# Side-chain changes in a minibinder against a bacterial copper-binding protein

A methionine on a β-strand, with two more methionines close by, marks the binding site on the target, a copper-binding protein from Betaproteobacteria. The binder is a helical miniprotein of 64 residues.

Target sequence: MKMHNILFLFLSTTLALSPASYAQEKVEEMSKGEIRKIDKATKKITIKHGEIKNLDMPGMTMVFQVKDPAMLDSVKPGDKVKFSAERSGGAIVVTDIQPDKQ

Starting binder sequence: SELLKELSEDELRLFREVMERTYREAPGASPEKILQTAYRVWSEKEVDPETFMKFRAVIIEMLQ

Predicted starting complex, target first:
Amino acid sequence: MKMHNILFLFLSTTLALSPASYAQEKVEEMSKGEIRKIDKATKKITIKHGEIKNLDMPGMTMVFQVKDPAMLDSVKPGDKVKFSAERSGGAIVVTDIQPDKQ
Amino acid sequence: SELLKELSEDELRLFREVMERTYREAPGASPEKILQTAYRVWSEKEVDPETFMKFRAVIIEMLQ
């Protein structure tokens, strides 16, 4: 490993670019699913989904809260979607929904 | 287990119902098959993911 450190010393003068260029945020991976039911009164959506990796959740059908109720206006039962979900305190919330390309 | 004490009475009733059906449908099955069967039974109940996560933790503890 130490030979790479010698070569890396030349790259150290450019390392000032790396911290500015490679500030990484965690990117949430979207999950695939099919909308089963929408309940606008309770602001919930039932999704038959595949794996949700950031929650270590296998494919199944679940009822989710939504972060923005307006999301429910853009989908209907039977729609194939991509979505993001995350844990917020004690709740798990759908944060984004978009059509899965037809 | 401490995890069972975190369930409300309604959650315990639901958990018991699901597990009773799971064992009935997969008698004598391996821990992996029990867990897989329980996931399917949960899907039919359309449970919220927060409650599912509690139940999953209890099931995994019981199957150790």

That methionine, Met62, forms a nonpolar surface with target Leu55, Met57, Met60, Phe64 and Ile92. The starting binder meets the site with its third and fourth helices and the loop between them, where binder Val47 makes a backbone hydrogen bond with target Val63.

All structures and binding changes described here are computational predictions, not experimental observations. Each design is compared with the reference, the best design up to that point, which is initially the starting binder.

## 1. Glutamate 46 to aspartate

The predicted verdict on changing glutamate 46 to aspartate is strongly detrimental. In the reference, this binder loop residue forms a salt bridge with target Lys37 and rests against Thr46. The variant cannot be placed reliably on the target. Aspartate keeps the charge but is one methylene shorter, which suggests that the carboxylate needs glutamate's reach.

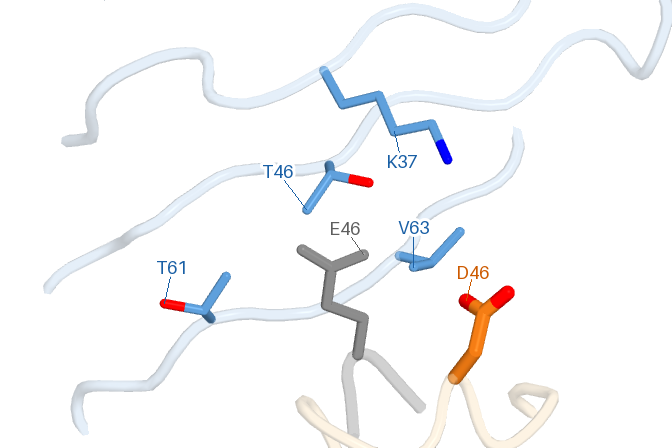
Glutamate 46 to aspartate, with the old side chain in gray, the new one in orange, and target Lys37, Thr46, Thr61 and Val63 in blue. Each close-up shows one of several predicted models, with close polar atoms joined by dashes; the text counts only contacts that most of the models share.

## 2. Serine 43 to glutamate

There is reason to expect that changing serine 43 to glutamate makes binding weaker. Ser43, in the binder's third helix, hydrogen-bonds to the backbone of target Thr61, whereas the variant has no dependable binding mode. A small hydroxyl can sit close to a strand, where a longer, charged group is probably hard to accommodate.

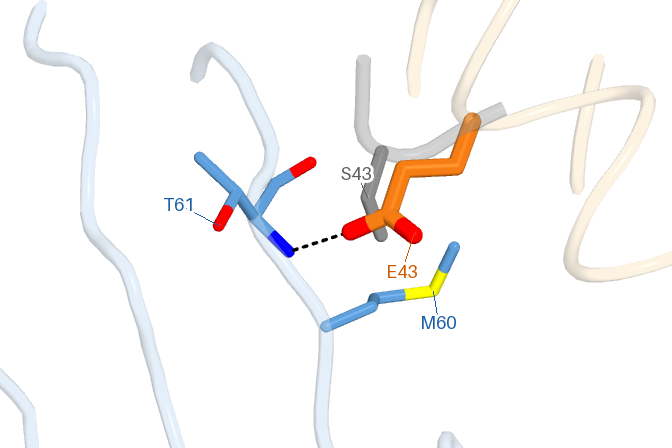
Serine 43 to glutamate, beside target Met60 and Thr61.

## 3. Serine 43 to histidine

It would seem that changing serine 43 to histidine leaves predicted affinity much lower. The binder's placement is again uncertain, so no replacement for the bond to target Thr61 can be identified. Histidine can form hydrogen bonds but, like glutamate, is much larger than serine, and limited space would account for both results. Ser43 stays.

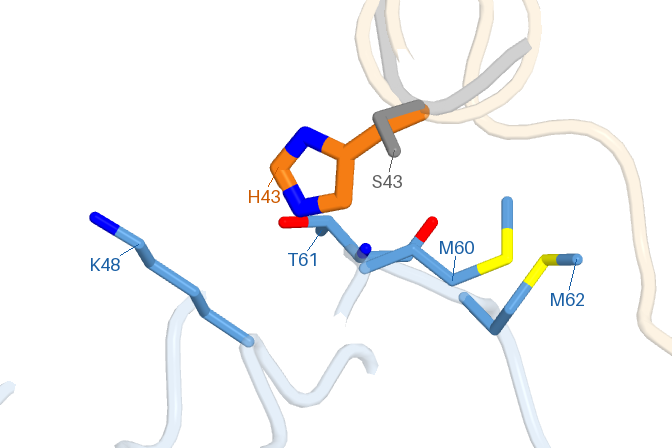
Serine 43 to histidine, with the variant laid onto the reference pose near target Lys48, Met60, Thr61 and Met62.

## 4. Methionine 53 to valine

In summary, changing methionine 53 to valine is a large predicted setback. From the binder's fourth helix, Met53 lies against target Leu55, Met57 and Ile92. With valine, no convincing complex emerges. Although also nonpolar, valine is short and β-branched, so it may both fall short of this surface and suit the helix less well.

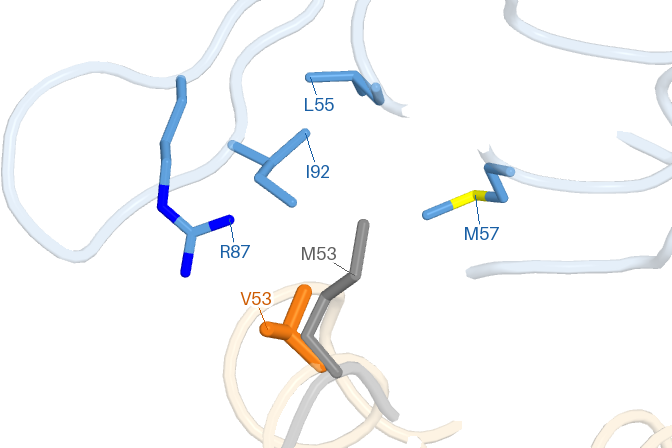
Methionine 53 to valine, with the variant laid onto the reference pose near target Leu55, Met57, Arg87 and Ile92.

## 5. Tryptophan 42 to methionine

For tryptophan 42 to methionine, the computed verdict is strongly beneficial. Trp42, in the binder's third helix, rests on target Met60, while Met42 only grazes Met60 and Thr61. These contacts do not explain the gain. One possibility is that a slimmer, flexible side chain lets the neighboring interface settle more comfortably. This design becomes the reference.

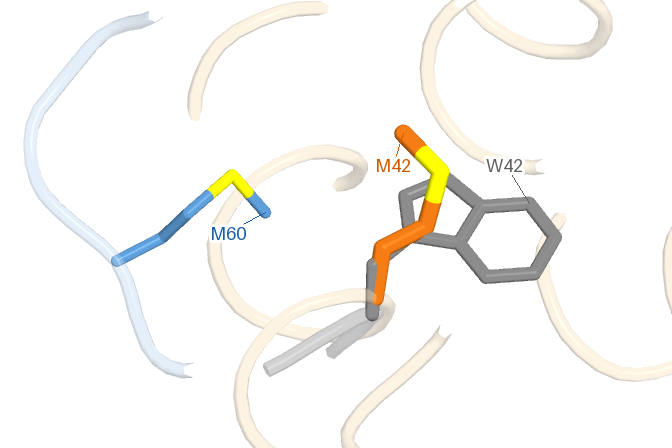
Tryptophan 42 to methionine, beside target Met60.

## 6. Glutamate 46 to histidine

Changing glutamate 46 to histidine can be expected to make binding much weaker. In the new reference, binder Glu46 pairs with target Lys37 and contacts Thr46 and Thr61. The histidine variant finds no well-defined position on the target. Histidine lacks the negative charge and aspartate lacks the length, so this position appears to need both.

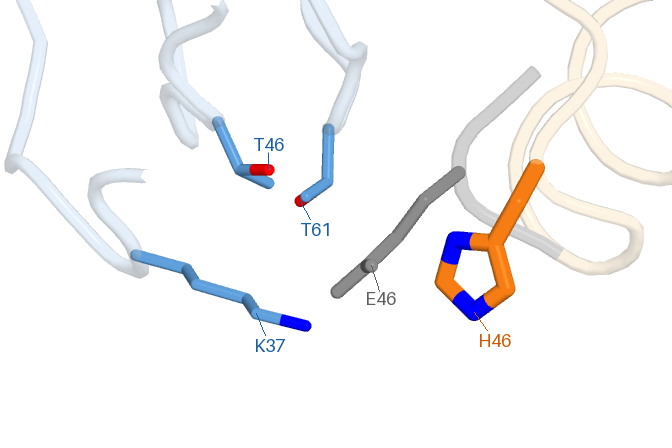
Glutamate 46 to histidine, with target Lys37, Thr46 and Thr61.

## 7. Methionine 42 to serine

Changing methionine 42 to serine appears to leave modelled affinity far lower. Binder Met42 has only marginal contact with target Met60 and Thr61, yet with serine the whole bound arrangement becomes uncertain. Direct contacts again offer little explanation. A medium-sized nonpolar residue may support the binder's own packing, with serine too small and polar and tryptophan too bulky. Met42 is retained.

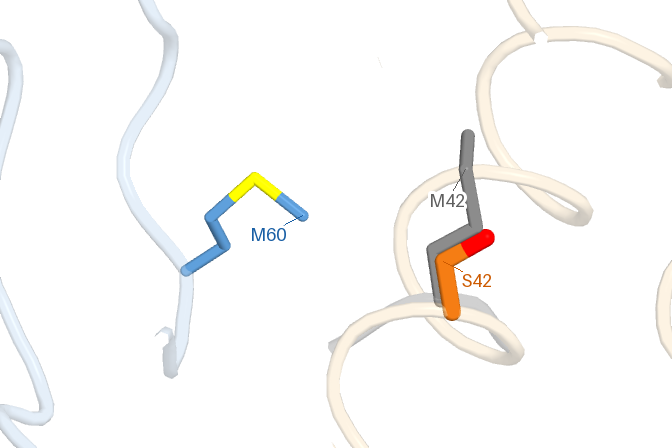
Methionine 42 to serine, with the variant laid onto the reference pose beside target Met60.

## 8. Aspartate 48 to glutamate

Changing aspartate 48 to glutamate amounts to a predicted improvement. Asp48, in the binder's loop, merely brushes target Val63, whereas Glu48 forms a salt bridge with target Lys44. Since the charge is unchanged, the gain probably comes from the extra length, which brings the side chain within reach of the target. Glu48 is carried forward with Met42.

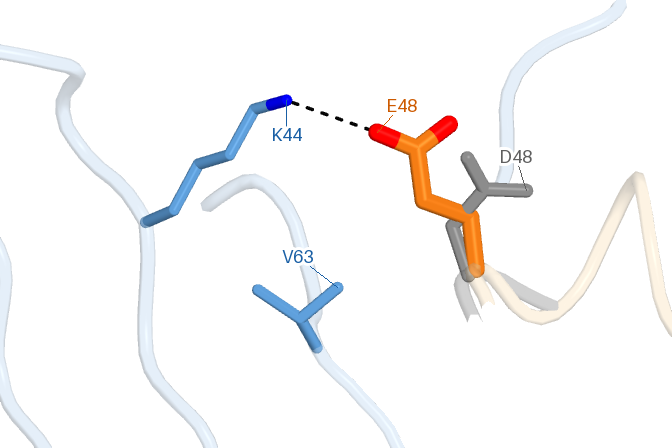
Aspartate 48 to glutamate, with target Lys44 and Val63.

## 9. Proline 49 to alanine

The change of proline 49 to alanine is predicted to be beneficial. At the start of the binder's fourth helix, Pro49 contacts target Met57, Met62, Phe64 and Ile92. Ala49 keeps all but Met57 and adds a backbone hydrogen bond with target Val63. Alanine has the amide hydrogen that proline lacks, a plausible source of the gain.

Other shifts may contribute. Binder Glu48 now lies against target Val63, and binder Arg56 bonds to the backbone of target Leu55, while binder Phe52 loses contact with target Pro58. This design becomes the reference.

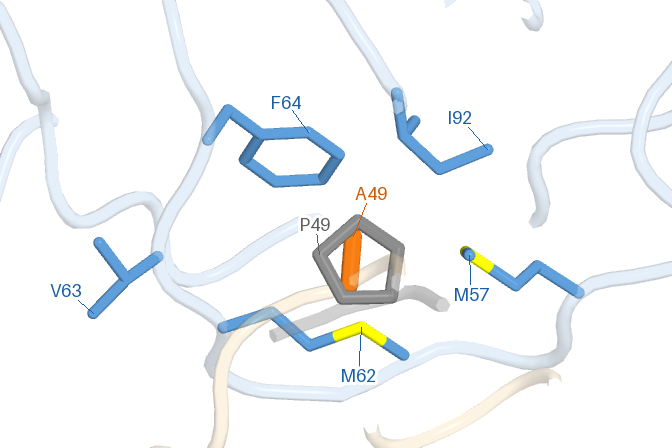
Proline 49 to alanine, among target Met57, Met62, Val63, Phe64 and Ile92.

## 10. Alanine 49 to tyrosine

There is reason to expect that changing alanine 49 to tyrosine makes binding far weaker. The binder adopts a different pose, in which residue 49 leaves target Met62, Val63 and Phe64. Tyr49 instead contacts target Leu55, Met57, Arg87 and Ile92, and hydrogen-bonds to the backbones of Leu55 and Gly90. The ring probably cannot fit where the methyl group sits, and the new contacts do not seem to compensate for the displacement.

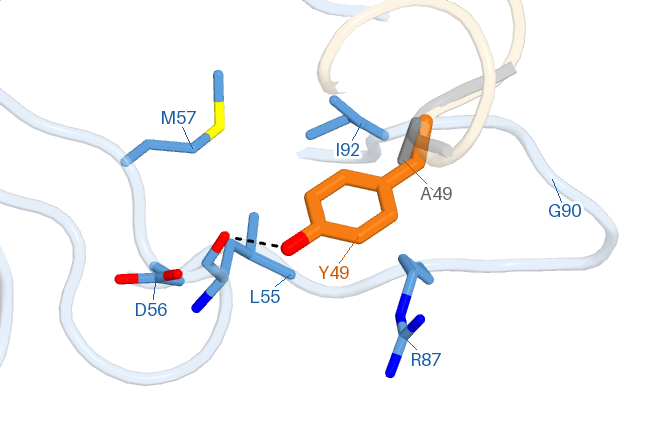
Alanine 49 to tyrosine, with the old binder laid onto the new pose near target Leu55, Met57, Arg87, Gly90 and Ile92.

## 11. Glutamate 48 to tyrosine

It would seem that changing glutamate 48 to tyrosine leaves predicted affinity about where it was. Tyrosine gives up the salt bridge but still lies against target Lys44 and Val63. Reaching these residues may therefore matter more than pairing charges, which also fits the poorer result with the short aspartate. The reference keeps Glu48.

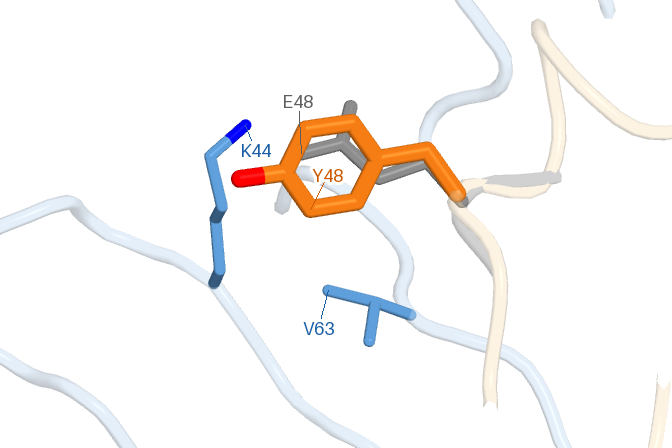
Glutamate 48 to tyrosine, with target Lys44 and Val63.

## 12. Arginine 56 to glutamine

Overall, changing arginine 56 to glutamine is a computed setback. Arg56, in the binder's fourth helix, hydrogen-bonds to the backbone of target Leu55 and Asp56, while Gln56 makes no persistent contact. Glutamine can also donate hydrogen bonds, but it is shorter and neutral and probably cannot engage these carbonyls from the same distance.

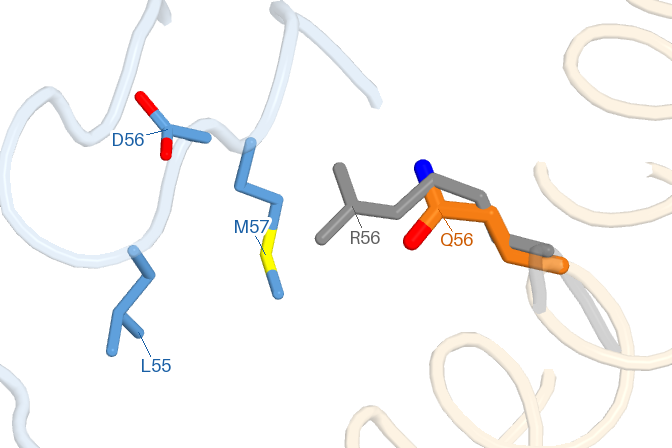
Arginine 56 to glutamine, near target Leu55, Asp56 and Met57.

## 13. Glutamate 50 to asparagine

For glutamate 50 to asparagine, the predicted effect is inconsequential. Glu50, early in the binder's fourth helix, touches target Gly90 and Ala91. Asn50 keeps the Ala91 contact and hydrogen-bonds to the backbone of target Ile92. The exchange appears roughly even, suggesting that a negative charge is not needed here. Glu50 remains in the reference.

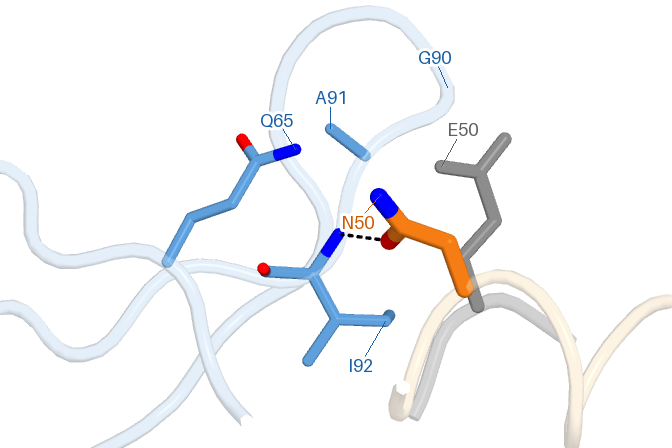
Glutamate 50 to asparagine, with target Gln65, Gly90, Ala91 and Ile92.

## 14. Phenylalanine 52 to aspartate

Changing phenylalanine 52 to aspartate is expected to make binding much weaker. From the binder's fourth helix, Phe52 nestles against target Met57, Met60 and Met62. Asp52 still touches Met60 and Met62 but loses Met57. Aromatic rings interact well with the polarizable sulfur of methionine, whereas a carboxylate here probably sheds water without gaining a charged partner.

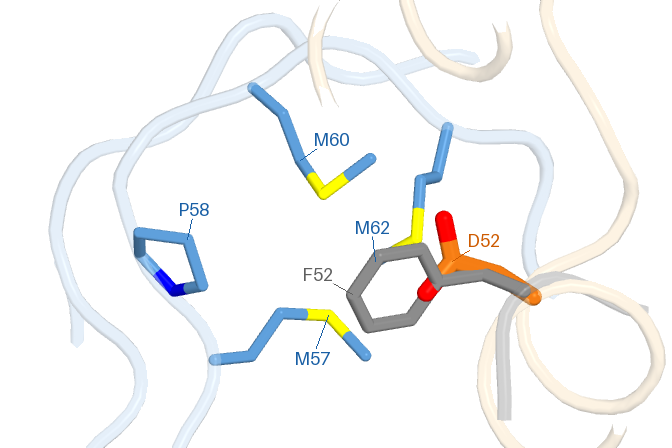
Phenylalanine 52 to aspartate, with target Met57, Pro58, Met60 and Met62.

## 15. Alanine 49 to serine

Changing alanine 49 to serine seems to leave computed affinity essentially unchanged. Ser49 retains the contacts with target Met62 and Ile92 and the backbone bond with Val63. It loses Phe64 but adds a hydrogen bond to the Ile92 backbone, while binder Met53 trades target Met57 for Arg87. Small size and a free backbone amide appear to be the main requirements at position 49. The reference keeps Ala49.

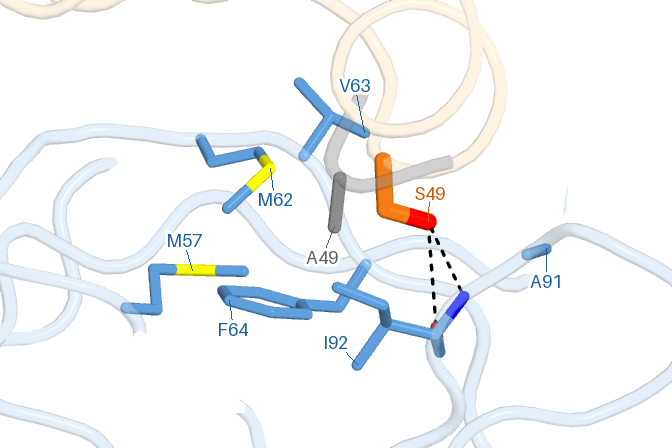
Alanine 49 to serine, among target Met57, Met62, Val63, Phe64 and Ile92.

## 16. Methionine 53 to tryptophan

In sum, changing methionine 53 to tryptophan is a predicted setback. Binder Met53 contacts target Met57 and Ile92, and Trp53 adds Leu55. However, binder Arg56 loses its hydrogen bonds to the backbone of target Leu55 and Asp56, forming a salt bridge with Asp56 instead. The bulky ring may gain its contact at this neighbor's expense. Together with the valine result, this points to a need for a long but slender side chain, and Met53 stays.

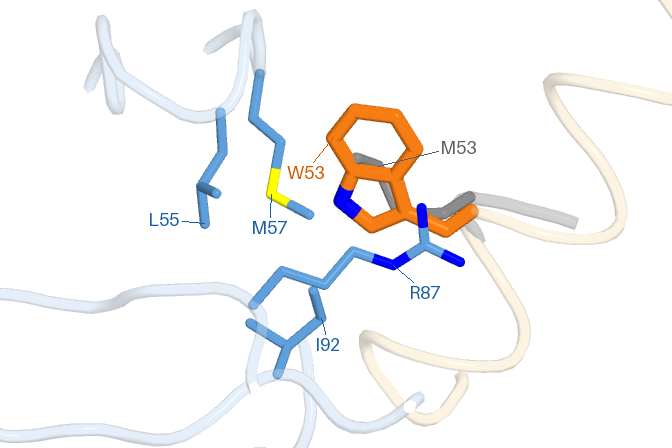
Methionine 53 to tryptophan, with target Leu55, Met57, Arg87 and Ile92.

## The best design and the target's preferences

Design 9 is the best overall. It combines tryptophan 42 to methionine, aspartate 48 to glutamate and proline 49 to alanine. It is predicted to bind far better than the starting binder, and its interface is modelled with confidence.

Final binder sequence: SELLKELSEDELRLFREVMERTYREAPGASPEKILQTAYRVMSEKEVEAETFMKFRAVIIEMLQ

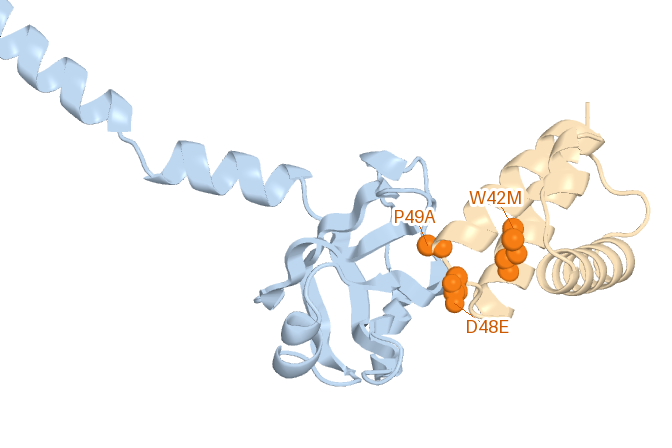
The final complex, with the target in pale blue, the binder in pale orange and the side chains that differ from the start as orange spheres.

The predictions favor a binder that covers the target's methionine-rich surface with well-fitted nonpolar side chains. Binder Phe52 supplies an aromatic ring against target Met57, Met60 and Met62, and binder Met53 extends a flexible chain to target Met57 and Ile92. At binder position 49, alanine or serine fits the limited space and joins Val47 in backbone bonding to target Val63. Methionine is preferred at binder position 42, although its contacts do not show why.

Around this core, the predictions favor side chains of suitable length. The binder's small Ser43 meets the backbone of target Thr61, its Glu46 pairs with target Lys37, and its Arg56 reaches the backbone of target Leu55 and Asp56. Binder position 48 accepts glutamate or tyrosine, both of which reach target Lys44 and Val63, and position 50 accepts glutamate or asparagine.

The predictions disfavor bulky residues at binder positions 42, 43, 49 and 53, proline at 49, and aspartate in place of the ring at 52. They also disfavor losing the charge at 46, and the shorter side chains tried at 42, 46, 48, 53 and 56. On this target, a larger side chain that touches more residues is not necessarily predicted to bind better.